# Designing a nanobody against a DUF6894 domain-containing protein

Target sequence: MRYYFDIADDFLAVSDSEGTEYASLEVATKEAIIAVTSIARDVFTSKGSQVTVTVRNEDRPLFEMTVRMARRQLD

Starting nanobody, numbered sequentially along the chain: QVQLQESGGGLVQAGGSLRLSCAASGNYSGPSPTGWYRQAPGKEREFVAGIVFIIKSYADSVKGRFTISRDNAKNTVYLQMNSLKPEDTAVYYCAAYRFGREGDYWGQGTQVTVSS

Predicted complex (target, then binder):
Amino acid sequence: MRYYFDIADDFLAVSDSEGTEYASLEVATKEAIIAVTSIARDVFTSKGSQVTVTVRNEDRPLFEMTVRMARRQLD
Amino acid sequence: QVQLQESGGGLVQAGGSLRLSCAASGNYSGPSPTGWYRQAPGKEREFVAGIVFIIKSYADSVKGRFTISRDNAKNTVYLQMNSLKPEDTAVYYCAAYRFGREGDYWGQGTQVTVSS
Repeated sequence: MRYYFDIADDFLAVSDSEGTEYASLEVATKEAIIAVTSIARDVFTSKGSQVTVTVRNEDRPLFEMTVRMARRQLD
Repeated sequence: QVQLQESGGGLVQAGGSLRLSCAASGNYSGPSPTGWYRQAPGKEREFVAGIVFIIKSYADSVKGRFTISRDNAKNTVYLQMNSLKPEDTAVYYCAAYRFGREGDYWGQGTQVTVSS
């Protein structure tokens, strides 16, 4: 089945125009996790503190996942 | 200073094809190239295609005709343009945009002219 990953932070949003065929939603979800966590590394080493992936099929959005980082100064 | 370098533009008949390339040089300290914008005479610069991670995005006007790809080893982004139309005539700019920061990096542009 074909799934689409849309990714956004405070500065940029990209929509998946092609999508990718996956054997199952479970496989697609693992790929979405890899995508959003890989991008989060760039976001957190820059000025961002969260990034969200929305997983869609051809008909509708299915769910979204958000990676957040917070930093608190300690003494 | 811009170190993104476009190539592959030119003059082509309608229905023809061109392949654009964009690479960042070794002295380039900005982000890797991620996509393409274009600007036709008298119009605003518009998004054409982008590739970030495995995600490929296209403007509606080019879906099915243009294909974006990336060679990570060469840090190079390609735009394969098929079934070209006169309305695709524009200066095509390589862009580097990325998550976690404002602003984009641009190349100097390459002219694509599609004659009828």

The structures and effects described here are a model's predictions, plausible but never checked by experiment.

## CDR1 and CDR3

Q: What does E102->P do in the binder's CDR3?

A: The mutant ranks lower than the starting design, which remains the working design. Glutamate rests against target F11, whereas proline finds no lasting partner. The binder shifts, and its F99 leaves target I7 and A8. Proline restricts the backbone, which may disturb the loop.

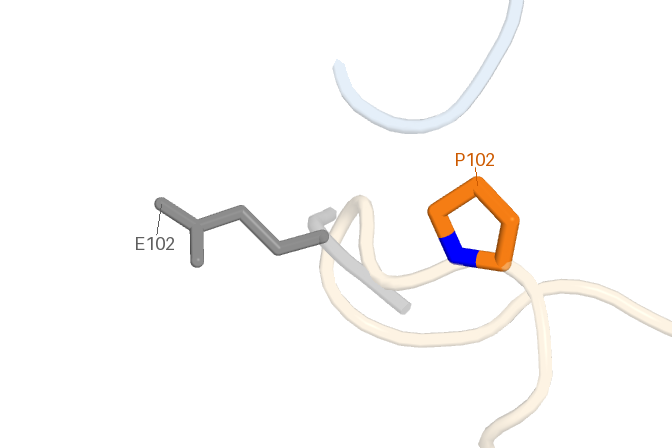
E102->P, with no target residue near enough to draw; close-ups show old side chains in gray, new ones in orange and target residues in blue. Dashes in these pictures mark polar contacts in a single prediction; only those that persist from model to model count as bonds in the text.

Q: And if that edit comes with CDR1 edits, as P31->N/P33->L/E102->P?

A: This ranks far higher and becomes the working design. Neither CDR1 proline held a steady contact. Now N31 hydrogen-bonds to target D42 and the backbone of S38, while L33 lies against the hydrophobic target residues L12 and V14. Binder P102 reaches target F11 this time. Since E102->P alone ranks lower, the CDR1 pair probably drives the gain, though their shares are unknown.

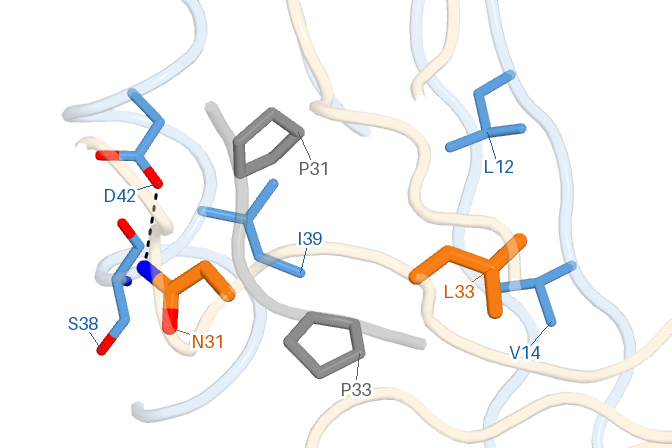
P31->N/P33->L beside target L12, V14, S38, I39 and D42.

## The strand-pairing edge and the CDR3 flank

Q: How does K56->L fare in CDR2?

A: It is predicted to weaken binding greatly. Lysine pairs its backbone with target S17 and E18 and forms a salt bridge to E18. Leucine keeps the S17 bond and still touches E18, but loses both polar links to it. A positive charge seems to suit this acidic neighbor.

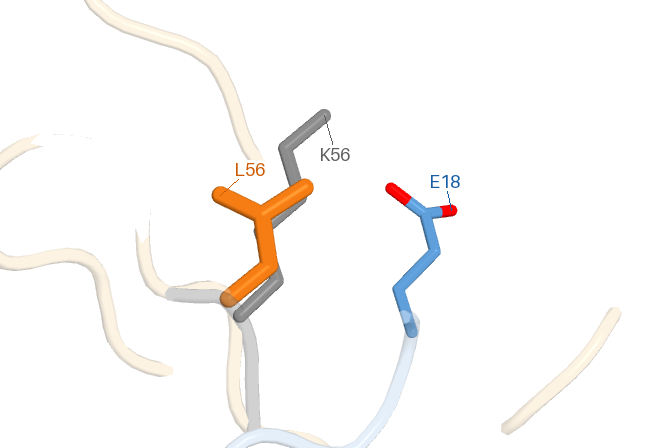
K56->L beside target E18.

Q: What follows from G103->E in CDR3?

A: The mutant ranks higher, and the edit is kept. Neither residue contacts the target steadily here, although binder Y97 picks up target F11 and binder G100 loses a bond to target S46. These contacts do not clearly explain the gain.

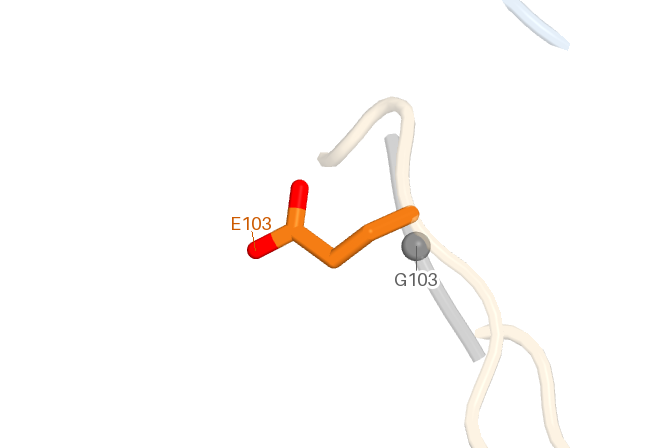
G103->E, with no target residue close enough to draw.

## The helix face and the CDR3 tip

Q: What comes of F53->R/I54->H/R98->Y, spanning CDR2 and CDR3?

A: Binding is predicted to strengthen, and all three edits carry forward. Like phenylalanine, R53 lies along target helix residues A35 and I39, but it also hydrogen-bonds to S38. H54 keeps isoleucine's contact with target F5 and adds a hydrogen bond to Y22. Y98 only grazes target F11 and L12, where arginine had no steady contact. Adding polar bonds while retaining packing may help, but no single edit can take the credit.

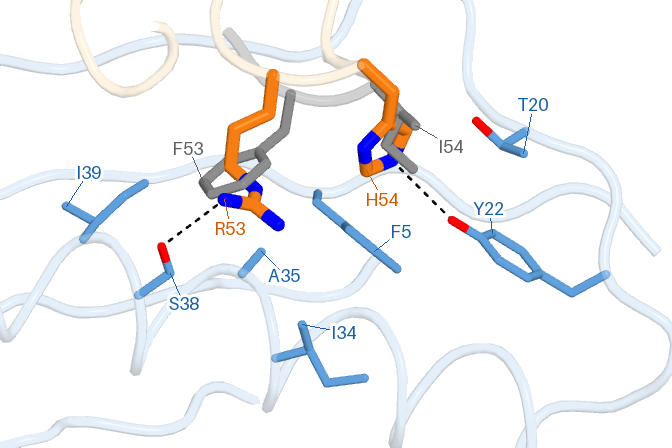
F53->R/I54->H among target F5, Y22, A35, S38 and I39.

Q: Where does N31->M/F99->R/G100->F rank?

A: Far below the working design. Methionine gives up asparagine's hydrogen bonds to target S38 and D42. F99 nestles among target I7, A8, D9, L12 and I39, whereas arginine makes only a backbone bond to S46. F100 loses glycine's backbone bonds to target D9, S46, K47 and G48. Any of these losses could matter.

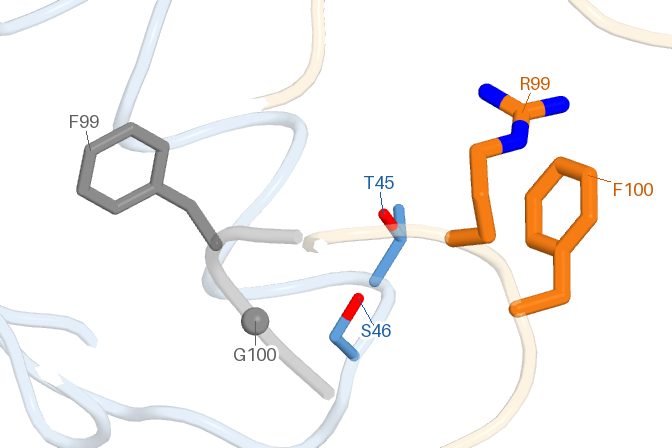
F99->R/G100->F near target T45 and S46.

Q: What is the effect of S57->F in CDR2?

A: A large weakening of binding is predicted. Serine hydrogen-bonds to the backbone of target S15. Phenylalanine instead presses against target I7, V14, S15 and D16, the binder shifts, and its N31 loses its hold on the target helix. The ring apparently makes room for itself at the expense of contacts elsewhere.

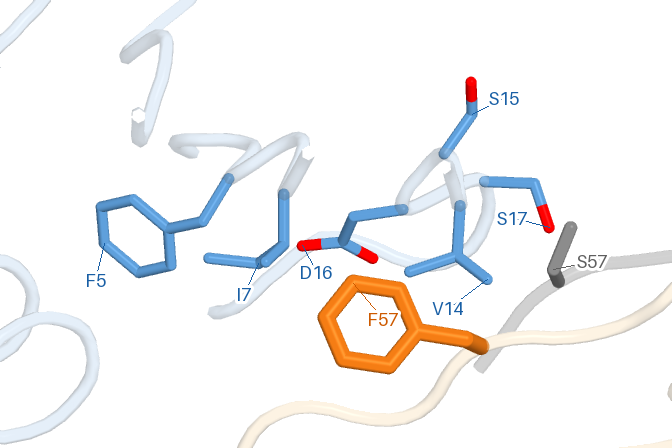
S57->F beside target I7, V14, S15 and D16.

Q: How does F99->I compare at the tip of CDR3?

A: It ranks much lower. Isoleucine keeps target D9 and I39 and reaches V43, but lets go of I7, A8 and L12. Binder N31 and R53 also lose hydrogen bonds to target S38. A shorter, branched side chain seems unable to span the patch that the flat ring covers.

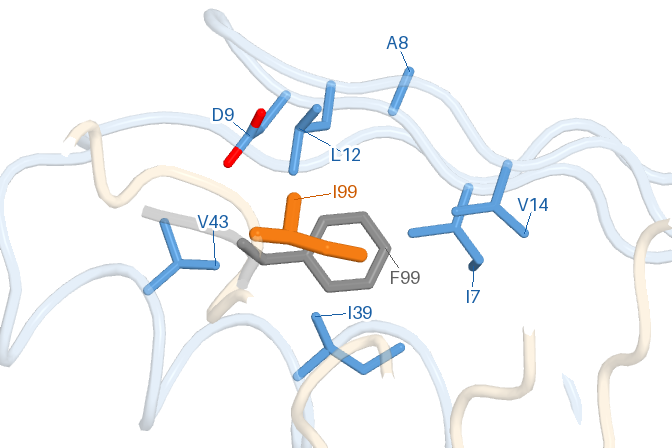
F99->I among target I7, A8, D9, L12, I39 and V43.

Q: What about the neighboring edit, G100->S?

A: Predicted binding weakens. Serine retains the backbone bond to target D9 and touches V43, but glycine's bonds to target S46, K47 and G48 disappear. Having no side chain probably lets glycine bring its backbone close to this loop.

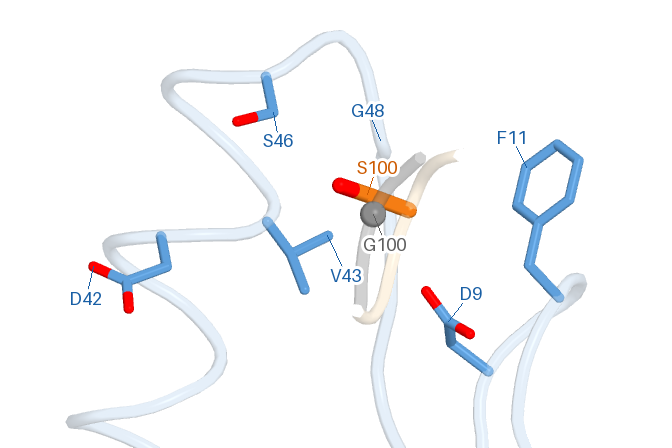
G100->S near target D9, V43, S46 and G48.

## The hydrophobic strand surface

Q: What happens with Y97->L in CDR3?

A: The mutant ranks higher and takes over as the working design. Both side chains touch target L12, but with leucine present, binder F99 also reaches target V14. The smaller residue may let the neighboring ring settle more fully onto the strands.

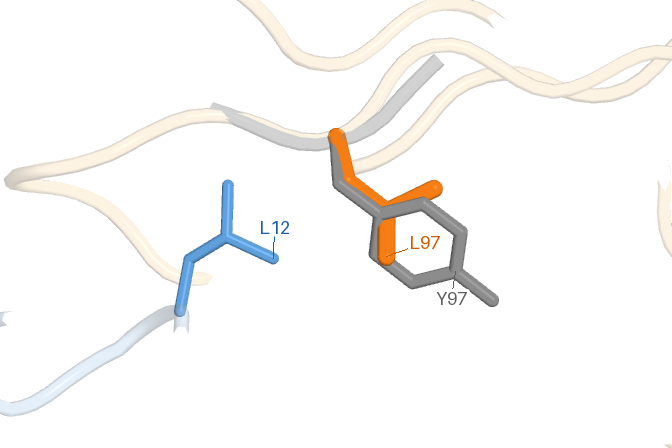
Y97->L beside target L12.

Q: How does L33->Y/I55->P/F99->R, with an edit in each CDR, turn out?

A: It ranks far lower, and the model cannot place the binder with confidence. In the working design, L33 covers target L12 and V14, I55 meets F5, I7 and D16, and F99 fills the central patch. Added bulk, a constrained backbone and a charge among hydrophobic residues are all possible causes.

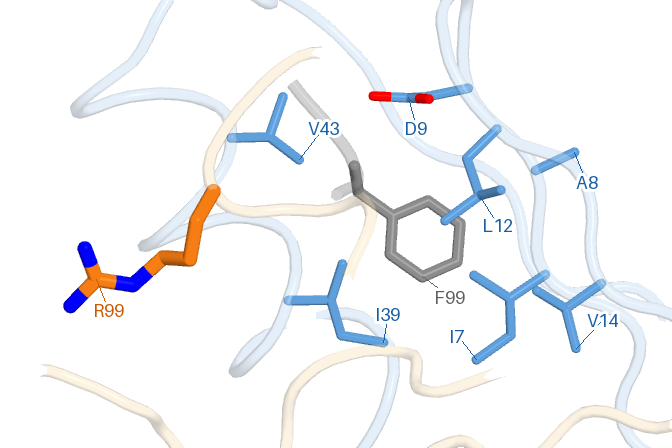
F99->R, laid onto the earlier design's pose, among target I7, L12, V14 and I39.

Q: What does I55->Y/R101->L/P102->L bring?

A: The ranking drops sharply, again without a reliable binding arrangement. Before the edits, I55 sits against target F5, I7 and D16, R101 brushes F11 and S46, and P102 rests on F11. Tyrosine might crowd its site, but there are no dependable new contacts to judge by.

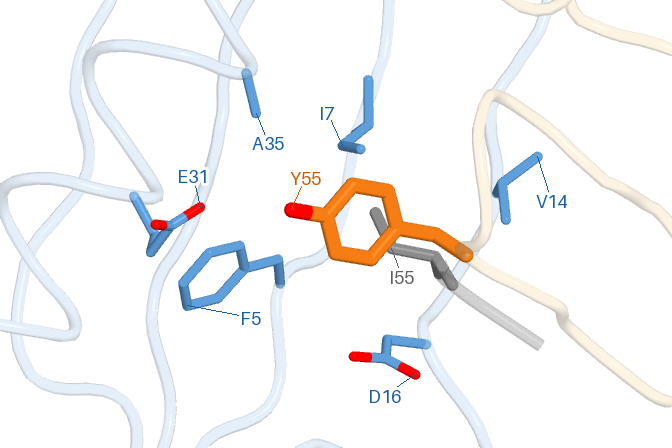
I55->Y near target F5, I7, V14 and D16.

Q: How does F99->I behave now that the binder carries L97?

A: Once more, binding is predicted to weaken greatly. Of the ring's partners, isoleucine retains only target D9, and binder L33 and L97 both lose target L12. F99 appears to support the surrounding hydrophobic cluster as well as making its own contacts.

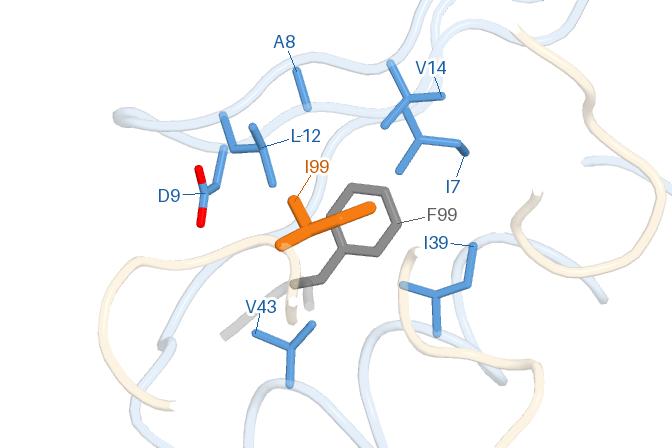
F99->I beside target I7, D9, L12, V14 and I39.

## Around the helix and the strand edge

Q: Where does N31->F/R53->P/Y58->F land?

A: It ranks far lower. F31 lies against target S38, I39 and D42 and bonds to D42 through its backbone, but asparagine's side-chain bonds are gone. P53 loses arginine's contacts with the helix. F58 stays beside target S17 and E18 without the hydroxyl that bonded to E18. Each edit removes hydrogen bonding, plausibly a shared cost.

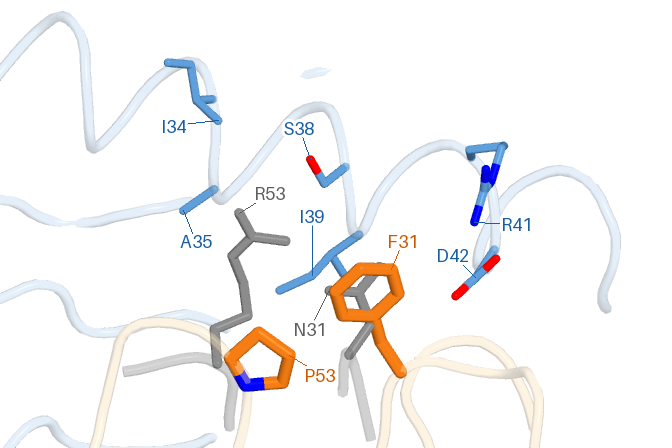
N31->F/R53->P along target A35, S38, I39 and D42.

Q: What is predicted for R53->L/S57->D/G100->T?

A: Much weaker binding is expected. L53 keeps target A35 and I39 but cannot hydrogen-bond to S38. D57 preserves the bond to target S15 and adds one to S17. T100 merely touches target S46, losing glycine's backbone bonds, and binder E103 loses a salt bridge that the working design makes with target K47. The earlier G100->S result makes threonine a likely contributor.

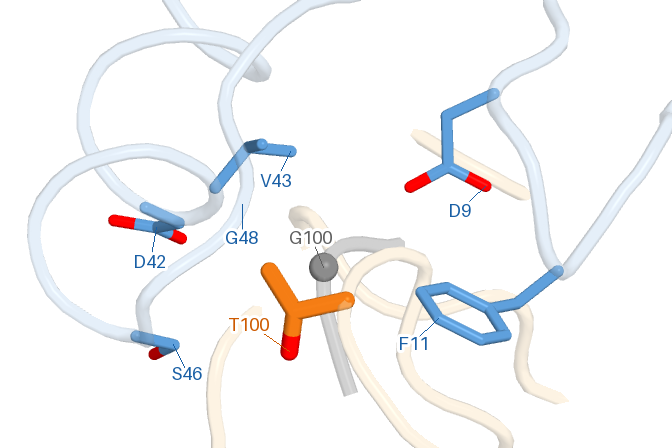
G100->T near target D9, V43, S46 and G48.

Q: How does the model judge I55->F/Y58->W/F99->L?

A: The mutant ranks far below the working design. F55 keeps isoleucine's partners and adds target A35, but neighboring binder H54 loses target F5 and Y22. W58 lacks tyrosine's hydrogen bond to target E18. L99 holds only target D9 and I39, echoing the reduced coverage seen with isoleucine, though its share of the loss is uncertain.

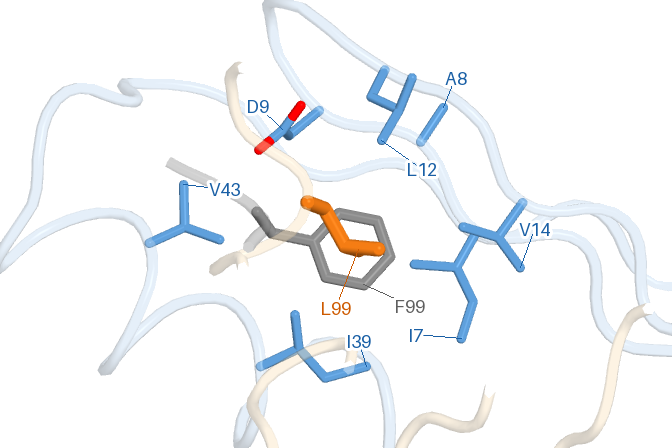
F99->L among target I7, D9, L12, V14 and I39.

Q: What is the result of R53->G/Y58->L/Y98->R?

A: It ranks lower. Glycine gives up arginine's contacts with target A35, S38 and I39. L58 keeps its backbone bond to target S17 but loses E18. Position 98 only skims target F11 and L12 with either side chain, so the CDR2 edits are the likelier causes.

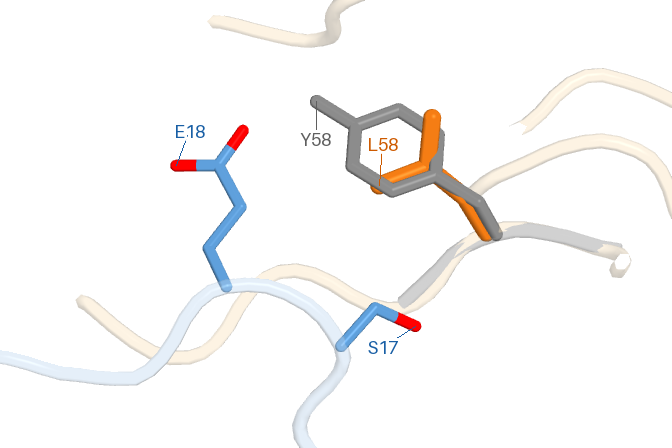
Y58->L beside target S17 and E18.

Q: What does N31->W do by itself?

A: It is predicted to weaken binding. Tryptophan still touches target I39 and makes a backbone bond to D42, but asparagine's bonds to S38 are lost. A small amide, able to donate and accept hydrogen bonds, seems better matched to this polar stretch of helix.

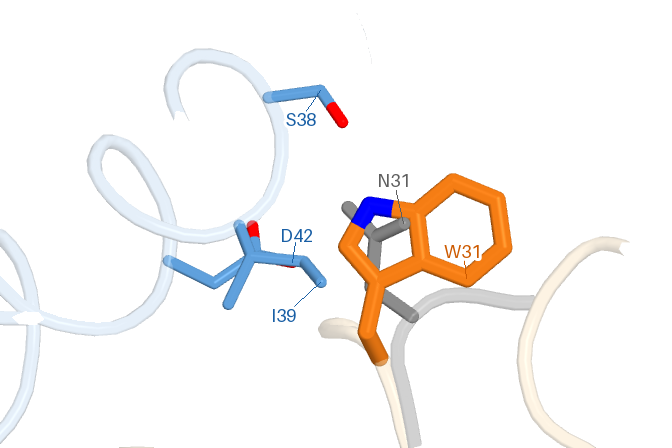
N31->W beside target S38, I39 and D42.

Q: And I55->V in CDR2?

A: The ranking is essentially unchanged, and the working design keeps isoleucine. Valine, one carbon smaller, still touches target D16 but no longer F5 or I7. Those contacts therefore seem to contribute little from this position.

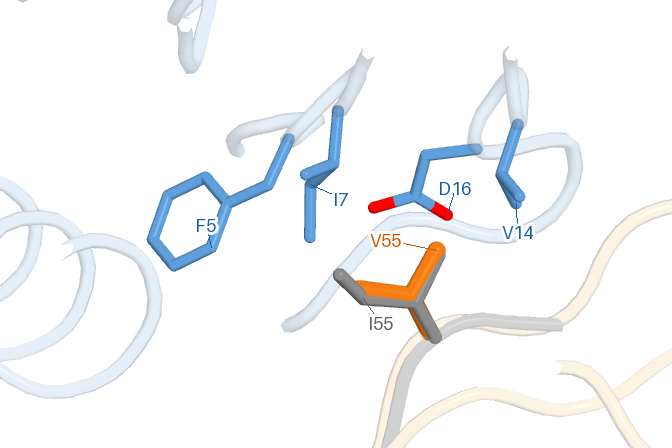
I55->V near target F5, I7, V14 and D16.

## What this target wants from a binder

The best design carries P31->N/P33->L/F53->R/I54->H/Y97->L/R98->Y/E102->P/G103->E. It ranks far above the start, and its interface is predicted with confidence.

Final sequence: QVQLQESGGGLVQAGGSLRLSCAASGNYSGNSLTGWYRQAPGKEREFVAGIVRHIKSYADSVKGRFTISRDNAKNTVYLQMNSLKPEDTAVYYCAALYFGRPEDYWGQGTQVTVSS

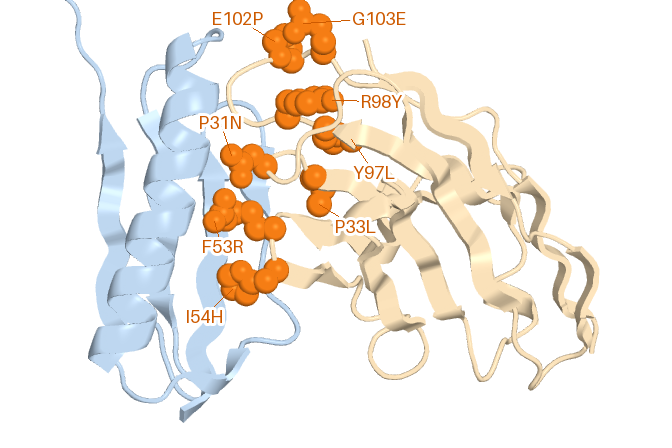
The final complex, with the target pale blue, the binder pale orange and side chains that differ from the start as orange spheres.

The predictions favor a hydrophobic center built around binder F99, whose ring spans target I7, L12, V14 and I39, with leucines at binder positions 33 and 97 alongside. Next to it they favor glycine at 100, whose backbone bonds to target D9 and the S46 to G48 loop.

Around that center, they favor polar partners. Binder N31 bonds to target S38 and D42, and a small serine at 57 bonds to the backbone of target S15. Binder K56 pairs with target S17 and offers a positive charge near E18. Binder R53, H54 and Y58 bond to target S38, Y22 and E18 respectively, though they are only tested alongside other edits. Binder position 55 accepts either isoleucine or valine, and P102 and E103 sit at the rim, by target F11 and K47.

The predictions argue against an aliphatic residue at 99, even a small side chain at 100, bulky rings at 31 or 57, and leucine in place of lysine at 56. On this target, extra hydrophobic bulk is generally expected to be a poor trade for a well-placed polar bond.